Scientist: An arginine stands among the leucines and tyrosines on the strands of our target, a DUF1934 domain-containing protein from Gorillibacterium.

The target sequence is: MNNKNKVKLTLNSCSNEETICLTYLADRYVKGVNQYFRYTEVEGTGRTVTLLKVGPEEIRVIRQGDIESEQTFAVGEFRPGFYRTEQGTLQLSTQTSLVSVHLEEGLGTVEWAYEMHLAGEFVGKYQLAVLIEEAGLC

The starting nanobody is: QVQLQESGGGLVQPGGSLRLSCIASGRTSLLDVMGWFRQVPGKERTFVSGIILATGKTYYVNSVKGRFTISRDRAKNTVYLQMNSLKPEDTAVYYCAAMDFLFPKLYWGQGTQVTVSS

A model of the two together, with the target as the first chain:
């Protein structure tokens, strides 16, 4: 199943005692040690293509379209990122405490935890989990 | 999704006061910061004030420090901007803004007009 190019992503998080569950159909491909998942977020008339790059110790999230942003999550590292709007670009940086990748042939779980900083100021702590399953099976 | 609704704008004389409100609805538990921007016709929207919802820490552009106060009521999902000692140069459309930082997303209100003139 190493070239299966359609998967279902289920994103779960817990923030402020609320659980969020979002599901996307994604294109999957592999390049070297990294696995890539590309999906589209639609909200009203806006469309954003999101690329989730999953490495052994690093997650990178790149969004292009209605939302333009980039965040990198590398364990034990403070990494710069951004969120671009028509009104300007926000500097969003991450300090990552956990990256856990358990994938067999591109299926399984990916989890990461981090602190977010807006222009150098701590804003909050977050944890995300992604379940990756075969798509299109009814 | 999150929706923001401003209110409280209007016409006021120089030296007067107004209190703006912004009510958030939808998935508001995701919001980490809220704040205010303003826009004069033909110019870019600029930052006025912000507040971190969890801690209550506040931020202001220099031109409004000492005159404007941002506050929050977390139970009502509302932020306020108390604007005192208003000047003609404060005339603008004031926009509420909010952001979650999960997979981050910025939300905007539709704006409320503030006019300071004799």
């Amino acid at each position: 199943m190493n070239n299966k190019n359609k998967v279902k992503l289920t994103l779960n998080s817990c923030s402020n005692e609320e659980t969020i569950c979002l599901t996307y159909l994604a294109d999957r491909y592999v390049k070297g040690v990294n696995q890539y998942f590309r999906y589209t977020e639609v909200e009203g008339t806006g469309r954003t293509v999101t690329l989730l790059k999953v490495g052994p110790e690093e997650i990178r999230v790149i969004r292009q379209g209605d939302i333009e942003s980039e965040q990198t999550f590398a364990v034990g590292e403070f990494r710069p990122g951004f969120y671009r709007t028509e009104q300007g670009t926000l500097q969003l940086s991450t300090q990552t405490s956990l990256v856990s990748v358990h994938l067999e042939e591109g299926l399984g779980t990916v989890e990461w935890a981090y602190e977010m900083h807006l222009a150098g100021e701590f804003v909050g702590k977050y944890q995300l989990a992604v379940l990756i399953e075969e798509a299109g099976l009814c | 999704q999150v929706q923001l609704q401003e209110s409280g704008g209007g016409l006021v004389q120089p030296g007067g006061s107004l209190r703006l409100s912004c009510i958030a609805s939808g998935r508001t538990s995701l919001l980490d910061v809220m704040g205010w921007f303003r826009q004069v016709p033909g110019k870019e929207r600029t930052f006025v004030s912000g507040i971190i919802l969890a801690t209550g820490k506040t931020y202001y552009v220099n031109s409004v420090k000492g005159r404007f106060t941002i506050s929050r009521d977390r139970a009502k999902n509302t932020v306020y901007l108390q604007m005192n000692s208003l000047k003609p140069e404060d005339t603008a459309v004031y926009y509420c803004a909010a952001m979650d930082f999960l997979f981050p997303k910025l939300y905007w209100g539709q704006g409320t007009q503030v006019t300071v003139s004799s």

How do they meet?

Colleague: That arginine, target R63, hydrogen-bonds to the backbone of the binder's CDR3 loop, whose side chains lie on a largely hydrophobic surface. CDR1 lies near target E18, and CDR2 near target E121. Numbering runs sequentially along each chain, not by an antibody scheme. The structures are computed, so every effect on binding is a prediction, not a measurement.

Scientist: Binder L102 touches target S13, Y126 and L128, and binder F103 touches target L11, V61, W112 and L128. How does L102F/F103D affect the bound state?

Colleague: It is predicted to be greatly destabilised, with no reliable binding pose. Burying aspartate among hydrophobic residues may be costly, but this mutant cannot separate the two substitutions. The starting design stays.

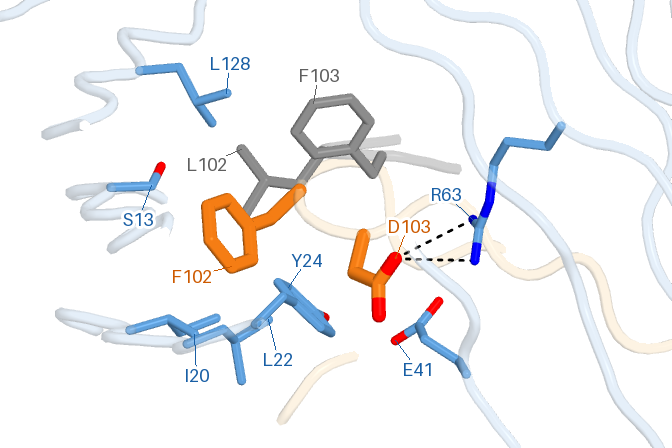
L102F/F103D near target S13, R63 and L128, with old side chains gray, new ones orange and target residues blue. Here and below, any dashes link polar atoms that lie close in one sampled model; a bond that most other predictions lack is treated as absent in the text.

Scientist: Binder L106 rests on target Y83 and T85. Pairing it with that same F103, what does F103L/L106D do to affinity?

Colleague: Raises it, in the prediction, making this the best design so far. Binder L103 only grazes target I20, L22, E41 and R63, while D106 lies against target I67 and hydrogen-bonds to Y83. Binder R27 gains a salt bridge to target E18, and binder K57 loses one to E121. The interface seems to resettle, and neither substitution can take sole credit.

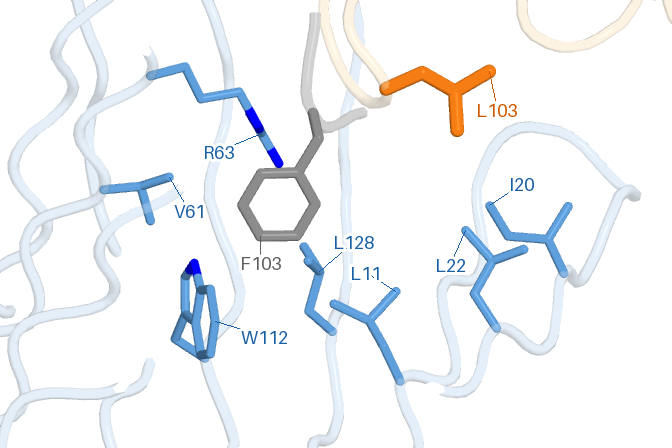
F103L among target L11, I20, L22, V61, R63 and W112.

Scientist: In that design, binder I52 in CDR2 touches target V123. Would I52V be a stronger or weaker candidate?

Colleague: Weaker, the prediction suggests, so I52 stays. Valine still reaches V123, but binder L30 loses contact with target E18, and binder L102 with target Y126. Perhaps the shorter side chain lets the binder shift.

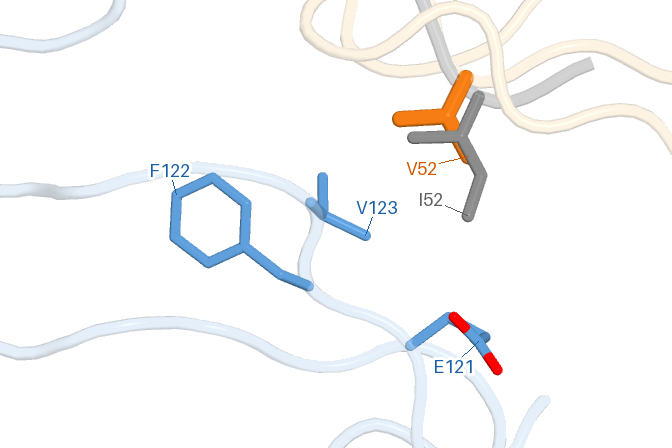
I52V beside target E121, F122 and V123.

Scientist: Binder F101 in CDR3 nestles among target Y83, L90, L92, M116 and V123. Weaker or stronger with F101Y?

Colleague: Much weaker, as modelled, and no convincing pose emerges. The added hydroxyl may lack room or a hydrogen-bond partner in that hydrophobic pocket. F101 stays.

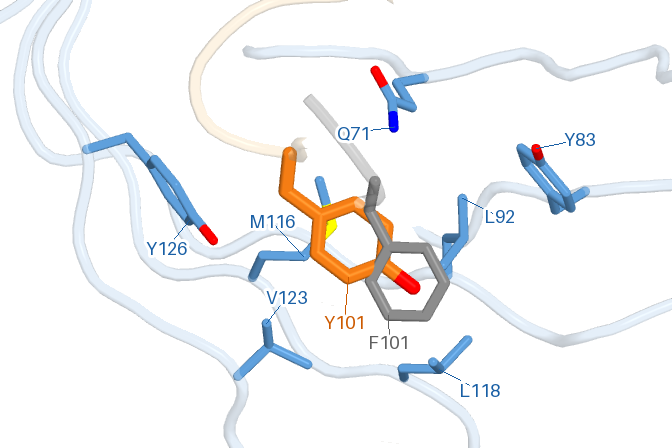
F101Y among target Y83, L92, M116 and V123.

Scientist: Binder L102 still touches target S13, Y126 and L128. Evaluate L102D: better binder, worse or equivalent?

Colleague: A worse binder by prediction, so it is dropped. The aspartate hydrogen-bonds to target S13 and Y114 and still touches Y126. Those bonds probably do not repay the cost of stripping water from a charge and losing the L128 contact.

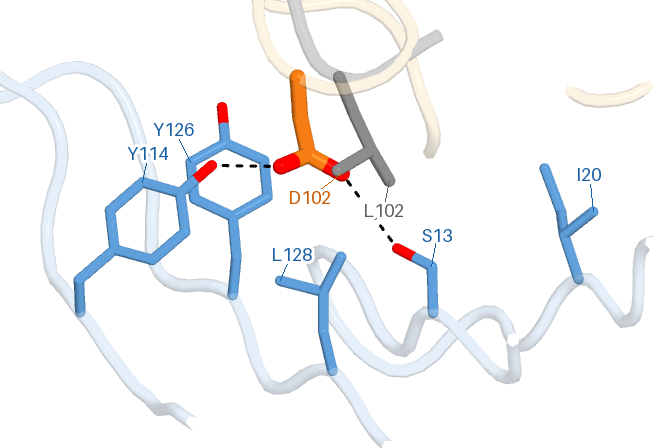
L102D near target S13, Y114, Y126 and L128.

Scientist: Binder S29 in CDR1 hydrogen-bonds to target E18. Is S29R affinity-enhancing, affinity-reducing or neutral?

Colleague: Predicted to be affinity-enhancing, and it becomes the best design so far. R29 forms a salt bridge with target E17, lies along E18 and hydrogen-bonds to N16 through its backbone. A long, positive side chain plausibly suits this acidic stretch.

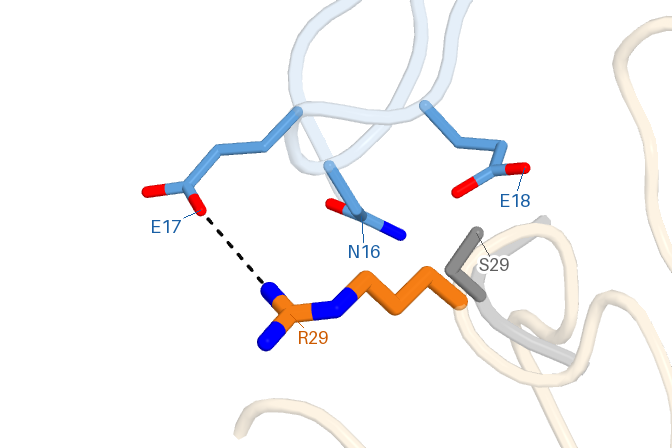
S29R beside target N16, E17 and E18.

Scientist: With binder R29 on that stretch and F101 in its hydrophobic pocket, how would you characterise the impact of R29G/F101V?

Colleague: The computed bound state is severely destabilised, with no dependable pose, and neither substitution is kept. Glycine gives up the salt bridge and valine fills less space than phenylalanine; either or both could be responsible.

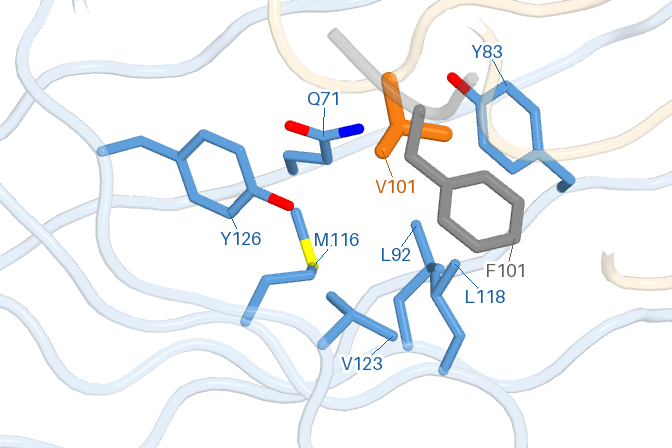
F101V among target Y83, L92, M116 and V123.

Scientist: Back to binder L102, against target S13, Y126 and L128. What does L102F alone do to affinity?

Colleague: It leaves predicted affinity about the same, so leucine stays. Phenylalanine touches target L11, S13 and L128, and its backbone hydrogen-bonds to R63. Either hydrophobic side chain seems acceptable. That points to F103D as the trouble in L102F/F103D, although the surrounding design differs.

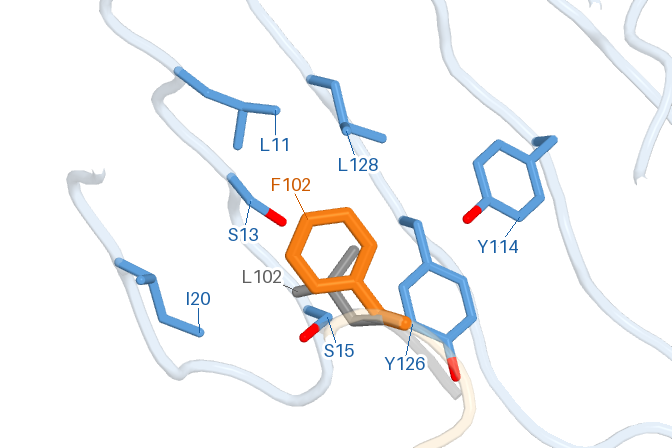
L102F near target L11, S13, Y126 and L128.

Scientist: Binder R27 pairs with target E18 and hydrogen-bonds to the T19 backbone. Binder D32 touches target V123 and hydrogen-bonds to Y126. Would R27N/D32L be a stronger or weaker candidate?

Colleague: Far weaker, it seems from the prediction, which yields no trustworthy pose. Asparagine cannot form the salt bridge, nor leucine the side-chain hydrogen bond, so both losses may matter. The mutant is set aside.

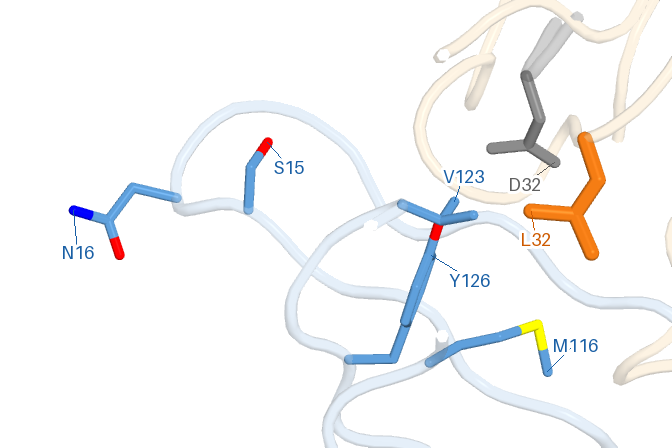
D32L near target N16, V123 and Y126.

Scientist: Binder K105 forms a salt bridge with target E43, and F101 occupies the pocket by target L92 and M116. Weaker or stronger with F101Y/K105L?

Colleague: Much weaker, as computed, without a credible pose, so neither is carried forward. F101Y alone is already heavily disfavoured, which leaves the effect of K105L unknown.

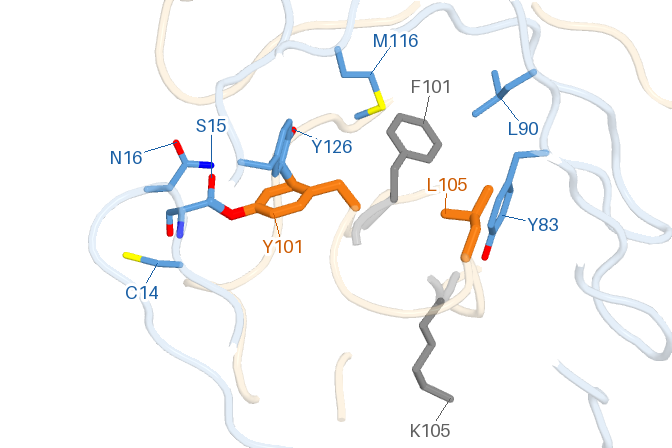
F101Y/K105L with target Y83, L90, M116 and Y126.

Scientist: Binder K57 touches target E121, and F101 has the same pocket contacts. Is K57D/F101P better, worse or equivalent?

Colleague: A far worse predicted binder, with no reliable placement, and it is discarded. Proline removes the aromatic ring and constrains the backbone, while aspartate may repel E121. Their shares cannot be separated.

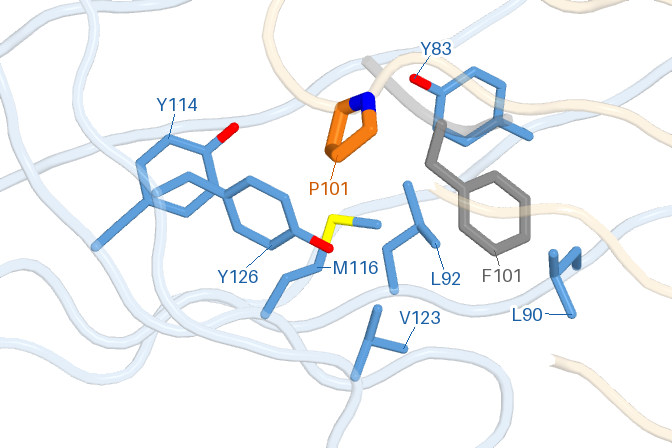
F101P among target Y83, L90, L92 and M116.

Scientist: Binder D32 still meets target V123 and hydrogen-bonds to Y126. How would you classify D32Y?

Colleague: Strongly affinity-reducing in the prediction, with the pose left uncertain, so D32 stays. Tyrosine here, like leucine earlier, replaces a small, charged hydrogen-bond acceptor with something bulkier. The position may need aspartate's size, its bond to Y126, or both.

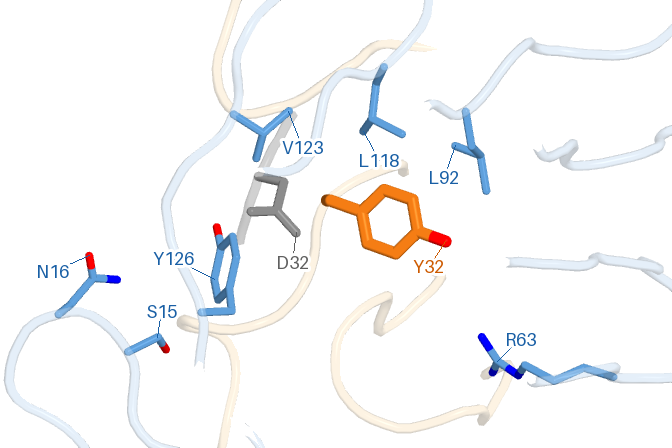
D32Y near target N16, L118, V123 and Y126.

Scientist: Binder F101 spans target Y83, L90, L92, M116 and V123. What is the impact of F101A on the bound state?

Colleague: The modelled complex is greatly destabilised, and phenylalanine is retained. Alanine merely brushes target M116, V123 and Y126, and binder W108 loses contact with target Q87. Taken with the tyrosine, valine and proline mutants, this suggests a pocket that needs filling with a nonpolar ring.

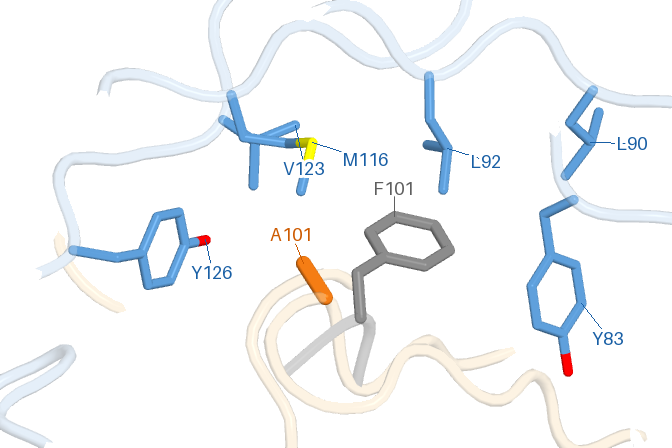
F101A among target Y83, L90, L92, M116 and V123.

Scientist: Binder L31 only skims target N16, while binder I52 rests on target L118 and V123. What does L31T/I52E do to affinity?

Colleague: It sharply reduces expected affinity, leaving no convincing pose, and is not kept. I suspect the charge placed against hydrophobic residues near target E121, since even valine is disfavoured there, but L31T may contribute.

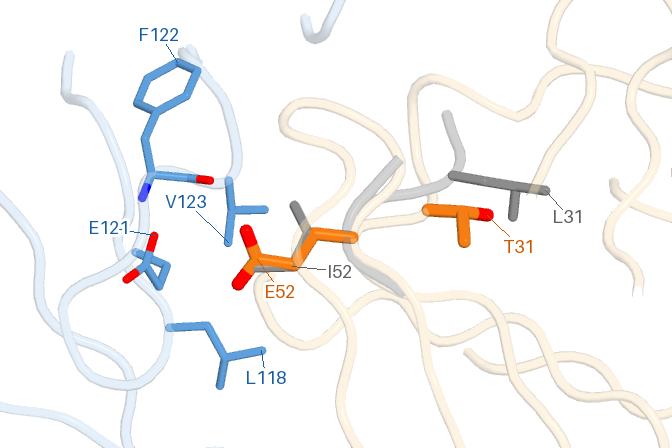
L31T/I52E laid onto the earlier design's pose, near target L118, E121, F122 and V123.

Scientist: Binder P104 in CDR3 lies against target R63 and Y83. Would P104N be a stronger or weaker candidate?

Colleague: Stronger, according to the prediction, and it is kept. N104 touches target R63 and I67 and hydrogen-bonds to S69 and the I67 backbone. The backbone of binder L102 gains a bond to R63, and binder D106 settles against I67 and Y83, though R29 loses its salt bridge to target E17 and L102 its contact with target S13. The amide probably satisfies polar partners that proline cannot.

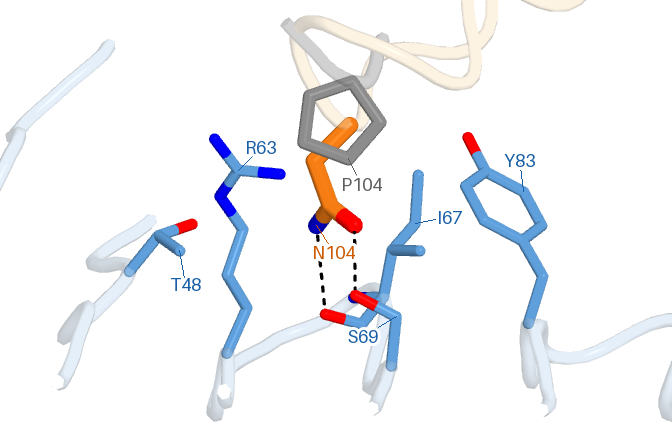
P104N near target R63, I67, S69 and Y83.

Scientist: Which design comes out best overall?

Colleague: The one carrying S29R/F103L/P104N/L106D. It is predicted to bind far better than the start, with a confidently modelled interface.

Its sequence is: QVQLQESGGGLVQPGGSLRLSCIASGRTRLLDVMGWFRQVPGKERTFVSGIILATGKTYYVNSVKGRFTISRDRAKNTVYLQMNSLKPEDTAVYYCAAMDFLLNKDYWGQGTQVTVSS

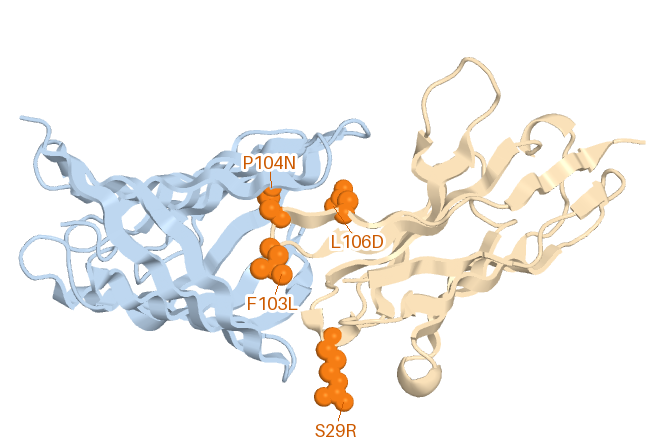
The final complex, with the target pale blue, the binder pale orange and the S29R/F103L/P104N/L106D side chains as orange spheres.

Scientist: So what does this target want from a binder?

Colleague: The predictions favour a hydrophobic centre with well-placed polar groups around it. Binder F101 anchors that centre among target Y83, L90, L92, M116 and V123, and no replacement tried serves as well. Binder position 102 accepts leucine or phenylalanine against target L128, and position 52 prefers isoleucine against target V123.

Around the centre, they favour binder D32 bonding to target Y126, binder N104 bonding to target S69 and the I67 backbone, and binder R29 along the acidic stretch at target E18. Binder L103 and D106 are supported only as a pair. The salt bridges from binder R27 to target E18 and binder K105 to target E43 look worth keeping, though neither is tested alone.

The predictions argue against shrinking binder F101 or adding a hydroxyl to it, putting bulk at position 32, and shortening I52. They also disfavour negative charge on the hydrophobic surface, directly at binder position 102 and by inference at 103 and 52.